The target is an LSM domain-containing protein from Planctomycetota, possibly just one domain of it.

Target sequence: MGRSVEESLVEELAGLVGRPVVLDTAGSVVYLGTLLKISGAGFWLGDADLHDTSEGHATKEGYILEAKNVGIRVNRKHLFVLRSAVISLSALEDVSDS

Starting antibody Fv: VH: EVQLVESGGGLVQPGGSLRLSCATSGFTFRISVMSWVRQAPGKGLVWIGEVSANGNYTNYTPSLKDQFTISRDNAKNTLYLQMNSLRAEDTAVYYCTRSLQWFLDSEEFLFPYWGQGTLVTVSS VL: DIQMTQSPSSLSASVGDRVTITCRASQDVSNFVNWYQQKPGKAPKLLIYYADNLESGVPSRFSGSGSGTDFTFTISSLQPEDIATYYCQQLMGIYWTFGQGTKLEIK

Structure prediction before any mutation:
Amino acid sequence: MGRSVEESLVEELAGLVGRPVVLDTAGSVVYLGTLLKISGAGFWLGDADLHDTSEGHATKEGYILEAKNVGIRVNRKHLFVLRSAVISLSALEDVSDS
Amino acid sequence: EVQLVESGGGLVQPGGSLRLSCATSGFTFRISVMSWVRQAPGKGLVWIGEVSANGNYTNYTPSLKDQFTISRDNAKNTLYLQMNSLRAEDTAVYYCTRSLQWFLDSEEFLFPYWGQGTLVTVSS
Amino acid sequence: DIQMTQSPSSLSASVGDRVTITCRASQDVSNFVNWYQQKPGKAPKLLIYYADNLESGVPSRFSGSGSGTDFTFTISSLQPEDIATYYCQQLMGIYWTFGQGTKLEIK
């Protein structure tokens, strides 16, 4: 009654390629960037921001919203993020404003 | 049955251009990352580049980036390679391939498929 | 980008011999290395995926091992039909790269 769960997930992830994404972690680190390539080991990001919110005053959510509104503060041309480090993946444009 | 059939190869003069096609069937093309690989006579395999399933991202071996353009037509299940400014060192068999797919634990995404290749000869 | 250094470039062995081919990656590629067999005039055929997984229908005399930067491909008992060129390929980097190939001949 439809596609396999794995095929549906692959299709959803493939739709994110070429778009700015948010890779969230359990800790204070967040990764922002253009999703270039997905492998079994993780994610290649282009024009990426590796950001640790532990030293600033902004929340992770506030930092992400700022990036949506004013752009990603690139500090990595290419960045590979291990799959095991990521708890969620979303398109930056889908981040809620309120 | 999976098929990848390259076409458009042949003899071309130095400085010329050529467009290769790869017609596919037997797998879900629209969710597959597709690649081109070439092999000069008596030499090893060289990955040229890839195009994402949605067509929004192409990625090339840096030394080849400005010479080749990979594109796809998901409505026709067809992959393309545009080759420009061809030189003698571009003489090779060109293979269409389905890249290994990222997957969560399914073997169906580990099946790389290869066409039989099409020969491009660059000679004056 | 990640370079794969394959050795030896050519190898002669007798039927029944154990054959070993190695690849070294210029940086850590975890287990994301494939091994291919290519016979003259044919497209490459996948034998081993992700370092040590045998592709369906491939004889058990073929095996692979390794992780990180050093990878080994083994034919436990060489058969006449194993005459071919063998390639490793890394699939970790943003650019996928092949080793230079190892041409295997029977003495």
């Amino acid at each position: 009654m439809g596609r396999s769960v794995e095929e549906s997930l692959v299709e959803e992830l493939a739709g994110l390629v070429g778009r700015p994404v948010v890779l969230d972690t359990a800790g204070s680190v967040v990764y922002l960037g253009t999703l270039l390539k997905i492998s079994g080991a993780g994610f290649w990001l282009g024009d990426a921001d590796l950001h640790d919110t532990s030293e600033g005053h902004a929340t992770k959510e506030g930092y992400i919203l700022e990036a949506k509104n004013v752009g990603i503060r690139v500090n990595r041309k290419h960045l590979f993020v291990l799959r095991s480090a990521v708890i969620s993946l979303s398109a930056l444009e889908d981040v809620s404003d309120s | 049955e999976v098929q990848l059939v390259e076409s458009g190869g042949g003899l071309v003069q130095p400085g010329g251009s050529l467009r290769l096609s790869c017609a596919t069937s037997g797998f879900t093309f629209r969710i597959s990352v597709m690649s081109w690989v070439r092999q000069a006579p008596g030499k090893g395999l060289v990955w040229i580049g890839e195009v994402s399933a949605n067509g929004n991202y192409t990625n090339y071996t840096p030394s080849l980036k400005d010479q080749f353009t990979i594109s796809r037509d998901n409505a026709k299940n067809t992959l393309y390679l545009q080759m420009n400014s061809l030189r003698a060192e571009d003489t090779a068999v060109y293979y269409c391939t389905r890249s290994l797919q990222w997957f969560l634990d399914s073997e169906e995404f580990l099946f790389p498929y290869w066409g039989q290749g099409t020969l491009v000869t660059v000679s004056s | 980008d990640i370079q794969m250094t394959q050795s030896p470039s050519s190898l002669s062995a007798s039927v029944g011999d154990r054959v070993t081919i190695t690849c070294r990656a210029s940086q850590d590629v975890s287990n994301f290395v494939n091994w291919y067999q290519q016979k003259p005039g044919k497209a490459p055929k996948l034998l081993i995926y992700y370092a040590d997984n045998l592709e369906s229908g491939v004889p058990s005399r073929f095996s692979g091992s390794g992780s990180g930067t050093d990878f080994t491909f083994t034919i436990s008992s060489l058969q006449p039909e194993d005459i071919a060129t063998y390639y490793c390929q890394q699939l970790m980097g943003i650019y996928w790269t092949f080793g230079q190939g190892t041409k295997l001949e029977i003495k």

Every structure and binding outcome here is a computed prediction, and none has been measured.

We begin with I to L at position H:31 and Y to V at H:57. (H: and L: mark the antibody's heavy and light chains, each numbered sequentially; unprefixed residues are the target's.) H:I31 rests against the helical residues E7 and E11, and H:Y57 against V17 and L36. The predicted outcome, relative to the start, is a gain, so we keep both edits. The new side chains retain those partners, and H:N56 gains a hydrogen bond to the V17 backbone. We can't say which edit deserves the credit.

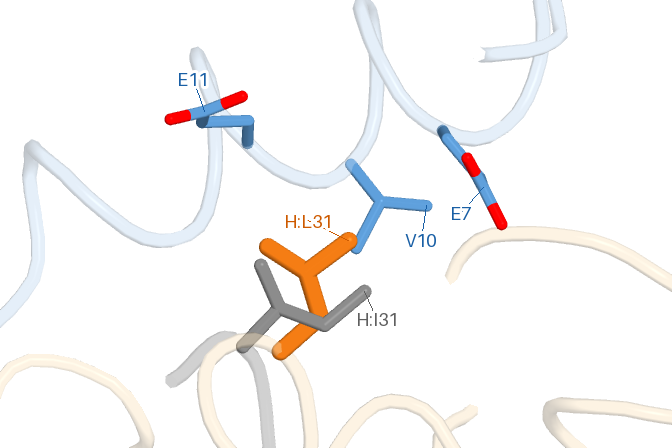
I to L at H:31 beside E7, V10 and E11, with the old side chain gray, the new one orange and target residues blue. Each close-up shows one of several predicted models, with close polar atoms joined by dashes; the text counts only contacts that most of the models share.

Next comes N to Y at H:56, the asparagine bonded to the V17 backbone. This mutant is predicted to bind about as strongly as the best design so far. Tyrosine only grazes V17 and G18, so that hydrogen bond seems dispensable.

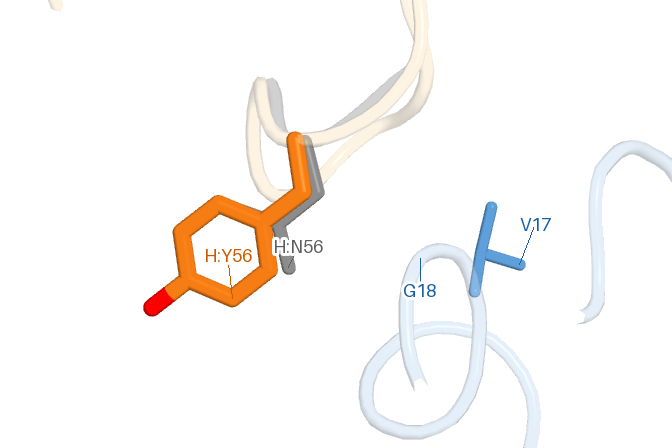
N to Y at H:56, with V17 and G18.

Now take F to L at H:103 with M to F at L:92. H:F103 lies against L13 and I38, while L:M92 touches A41 and F80 and makes a backbone hydrogen bond to W44. Honestly, the prediction looks like a wash. Leucine gives up L13, and the new phenylalanine adds packing against W44. The effects may cancel, or both may be small.

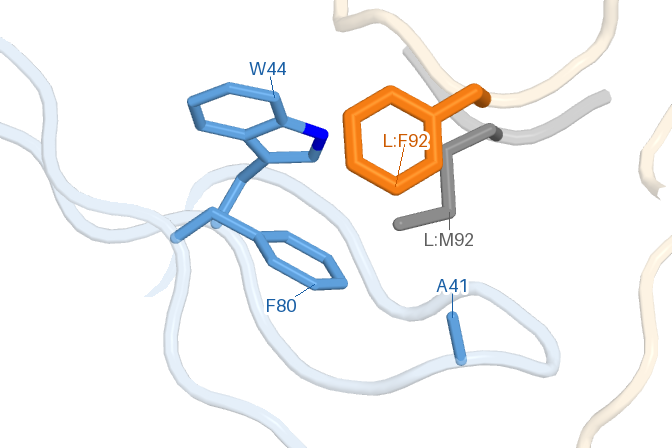
M to F at L:92, with A41, W44 and F80.

Consider F to Y at L:32, where the ring sits against the loop residues G40 and A41. Here's the takeaway: predicted binding holds steady. Tyrosine keeps the packing and hydrogen-bonds to the backbone of both residues, perhaps only replacing bonds they would make with water.

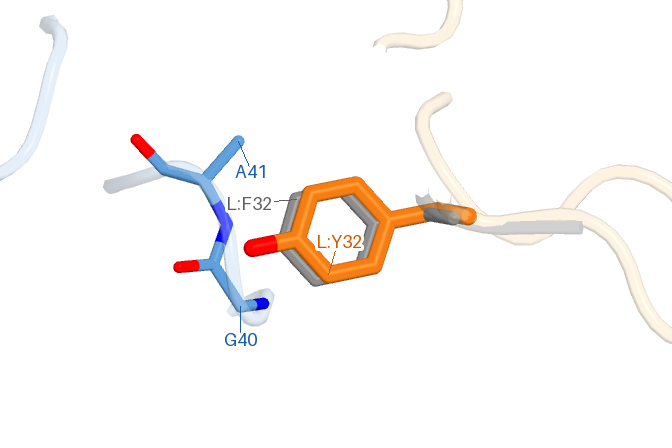
F to Y at L:32, with G40 and A41.

We return to H:31, where leucine leans on E7 and E11, and change L to A. Against the best design so far, the computed result is a large loss. Alanine makes no lasting contact with the target. Presumably this spot needs a side chain long enough to cover the glutamates' hydrocarbon stems.

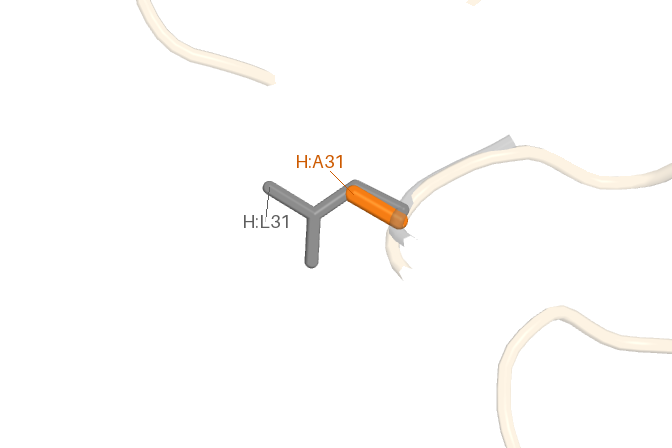
L to A at H:31, with the old binder laid onto the new pose and no target residue close enough to draw.

What about V to F at H:57, which nestles against V17 and L36? This mutant is expected to bind less strongly than the best design so far. The ring keeps both partners and reaches G18, but H:N54 loses its hydrogen bonds to the A14 and V17 backbone, and H:N56 loses its bond to V17. The extra bulk probably displaces the loop, which fits with valine having done well as a replacement for tyrosine.

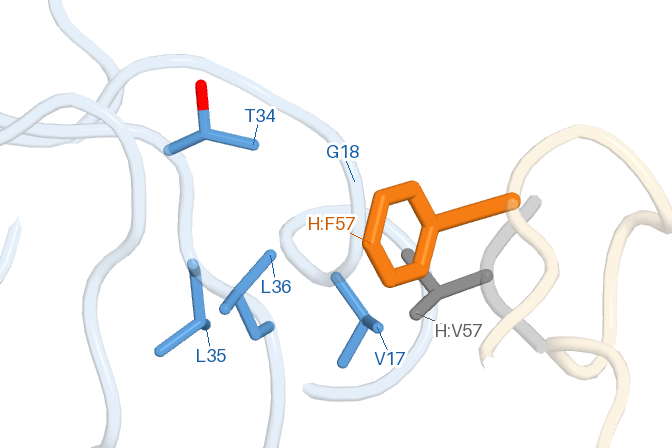
V to F at H:57, with V17, G18, T34, L35 and L36.

The next mutant pairs L to R at H:31 with S to T at H:106. The leucine covers E7 and E11, and the serine just brushes E6. Frankly, the prediction is a big step backward. Arginine forms salt bridges with both glutamates, and threonine skims R3 and E6. Elsewhere, the H:N56 bond to V17 and the L:I94 contact with H78 disappear. Exposed salt bridges may be a poor substitute for leucine's nonpolar packing, though we can't separate the two edits.

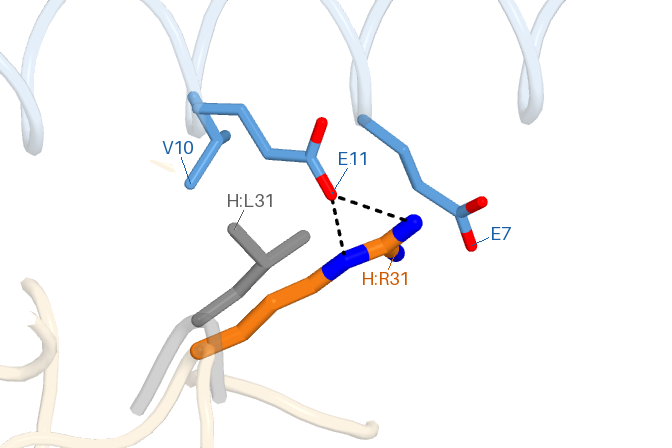
L to R at H:31, with E7, V10 and E11.

Now we combine R to Y at H:30 with F to Y at L:32. H:R30 forms a salt bridge with E11 but sits near the like-charged R3, and L:F32 rests on G40 and A41. The upshot is that modelled binding stays about level. H:Y30 hardly reaches R3 or E11, while L:Y32 again bonds to the loop backbone. Shedding a repulsion may offset losing an attraction.

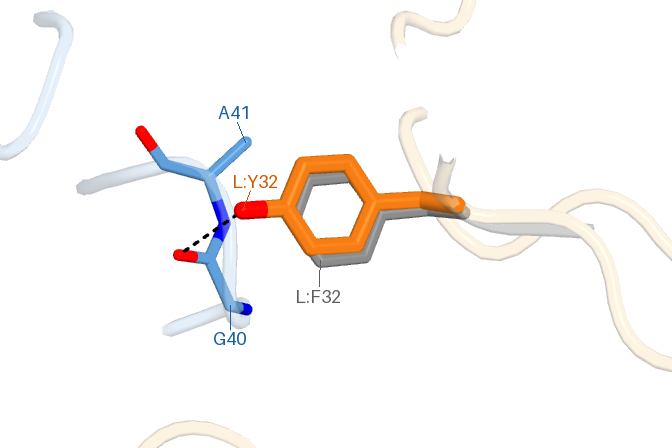
F to Y at L:32, with G40 and A41.

Let's turn to I to L at L:94. The isoleucine contacts W44 and H78, and its backbone hydrogen-bonds to K37. Compared with the best design so far, the predicted outcome is a gain, and the edit stays. Leucine preserves those interactions and also packs against L36 and K37, while H:L104 picks up L9. Branching farther from the backbone probably suits this patch of strand residues.

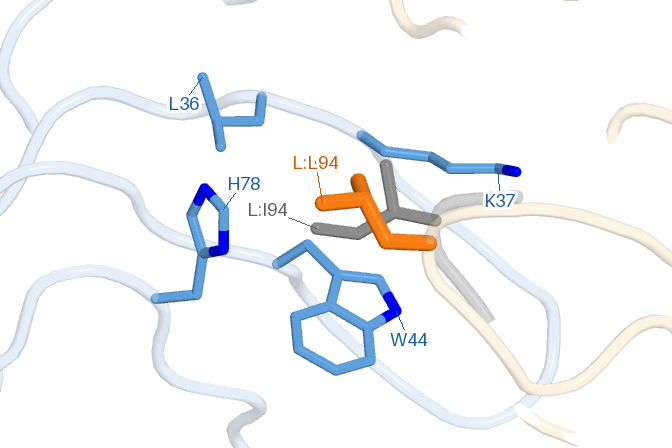
I to L at L:94, with L36, K37, W44 and H78.

In this new background we try F to Y at L:32, still seated on G40 and A41. The mutant is computed to bind about as well as the best design so far. The backbone hydrogen bonds reappear, with no evident benefit.

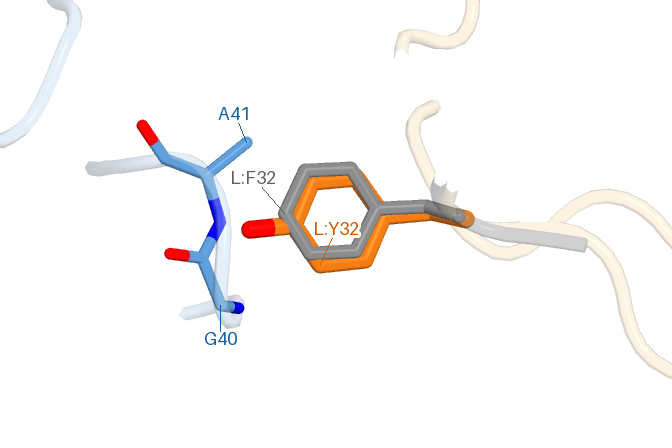
F to Y at L:32, with G40 and A41.

Next is N to L at H:59, whose asparagine hydrogen-bonds to the L36 backbone. This one looks like an improvement in the prediction, and we carry it forward. Leucine trades that bond for packing against K37, and L:G93 loses a backbone bond to K37. Covering the lysine's long hydrocarbon stem is plausibly worth more than those polar contacts.

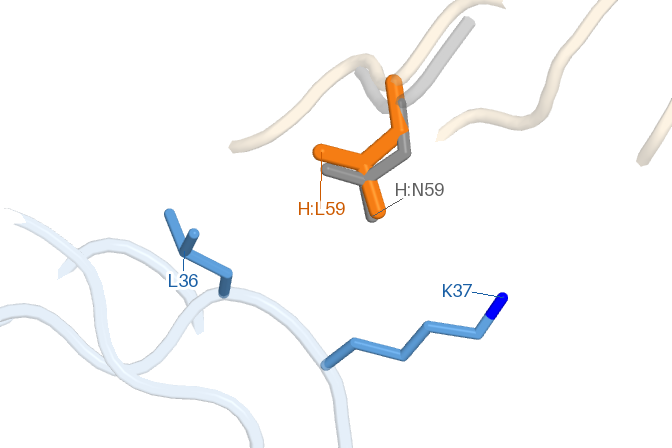
N to L at H:59, with L36 and K37.

Next door, we change T to V at H:58, which has no stable contact with the target. The takeaway is that expected binding barely moves. Valine makes no stable contact either, which may be why. Farther off, H:F103 gains F43 and R83 as partners, and H:S106 loses a backbone bond to E6.

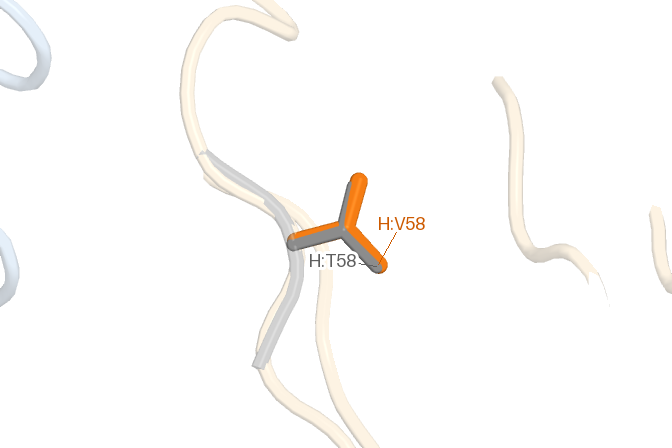
T to V at H:58, with no target residue close enough to draw.

Now take L to T at H:59 with Y to N at L:95. The leucine lies along K37, and the tyrosine only grazes H78. Set against the best design so far, the modelled result is a loss. Neither new residue holds a contact, and H:S106 loses its bond to E6. Uncovering K37 is a likely cause, given the earlier gain from leucine, but the other edit may contribute.

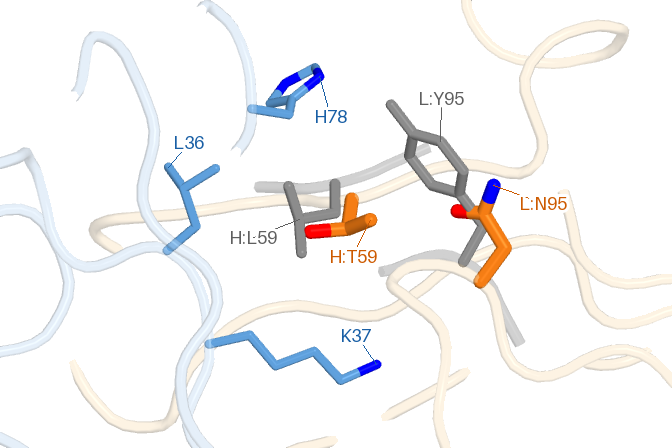
L to T at H:59 and Y to N at L:95, with L36, K37 and H78.

With leucine at both H:59 and L:94, we revisit F to Y at L:32, against G40 and A41. Predicted binding matches that of the best design so far. Tyrosine touches both but bonds only to the G40 backbone. Ring packing seems to be enough here.

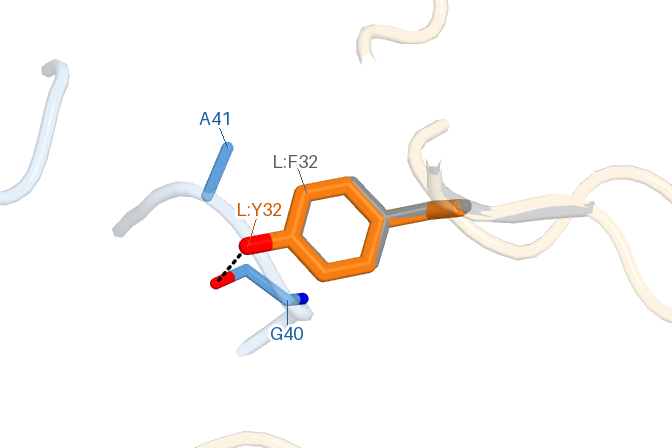
F to Y at L:32, with G40 and A41.

Then there is M to L at L:92, which touches A41 and F80 and bonds through its backbone to W44. Honestly, the computed result is a wash. Leucine lets go of A41 but keeps F80 and the hydrogen bond. As with phenylalanine, retaining those interactions may be sufficient.

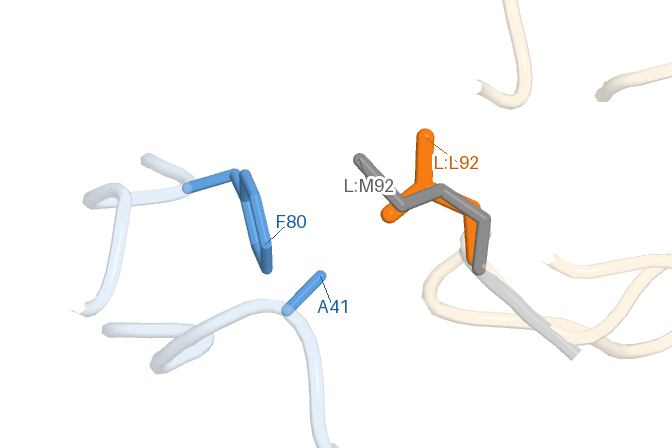
M to L at L:92, with A41 and F80.

Consider W to S at H:102. The tryptophan spreads over S39, G40 and R83 and hydrogen-bonds to the G40 backbone. Here's the takeaway: predicted binding is about unchanged. Serine keeps only the hydrogen bond, while H:L104 gains L13 and H:E108 comes near the like-charged E7. The contacts don't readily explain why losing so large a ring costs so little.

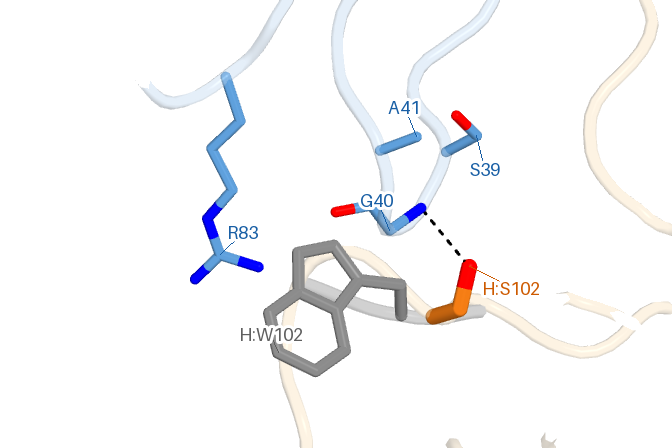
W to S at H:102, with S39, G40, A41 and R83.

The best design overall carries I to L at H:31, Y to V at H:57, N to L at H:59 and I to L at L:94. It is predicted to bind far better than the start, with a confidently modelled interface.

Final design: VH: EVQLVESGGGLVQPGGSLRLSCATSGFTFRLSVMSWVRQAPGKGLVWIGEVSANGNVTLYTPSLKDQFTISRDNAKNTLYLQMNSLRAEDTAVYYCTRSLQWFLDSEEFLFPYWGQGTLVTVSS VL: DIQMTQSPSSLSASVGDRVTITCRASQDVSNFVNWYQQKPGKAPKLLIYYADNLESGVPSRFSGSGSGTDFTFTISSLQPEDIATYYCQQLMGLYWTFGQGTKLEIK

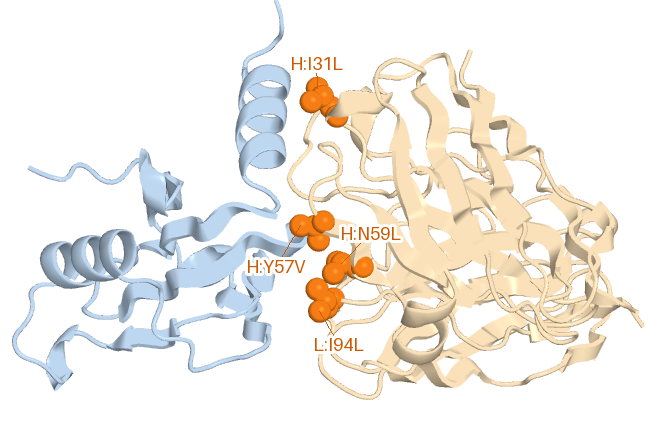
The whole final complex, with the target pale blue, the binder pale orange and the side chains that differ from the start as orange spheres.

So what does this target want? The predictions favor well-fitted aliphatic side chains, even beside charged residues. That means leucine at H:31 against E7, V10 and E11, and a compact valine at H:57 against V17 and L36. It also means leucine at H:59 along K37, and at L:94 against L36, K37, W44 and H78. H:E50, with its salt bridge, and L:W96 also engage K37, and H:N54 bonds to the A14 and V17 backbone, though none of these was varied.

There is more latitude at L:32, where either ring serves, at L:92, which accepts other hydrophobic residues, and at H:56, H:58 and H:102. The predictions argue against shrinking H:31 or putting a bulky ring at H:57 and, less certainly, against arginine at H:31 or a small polar residue at H:59. In these models, extra hydrogen bonds and salt bridges are no substitute for a snug nonpolar fit.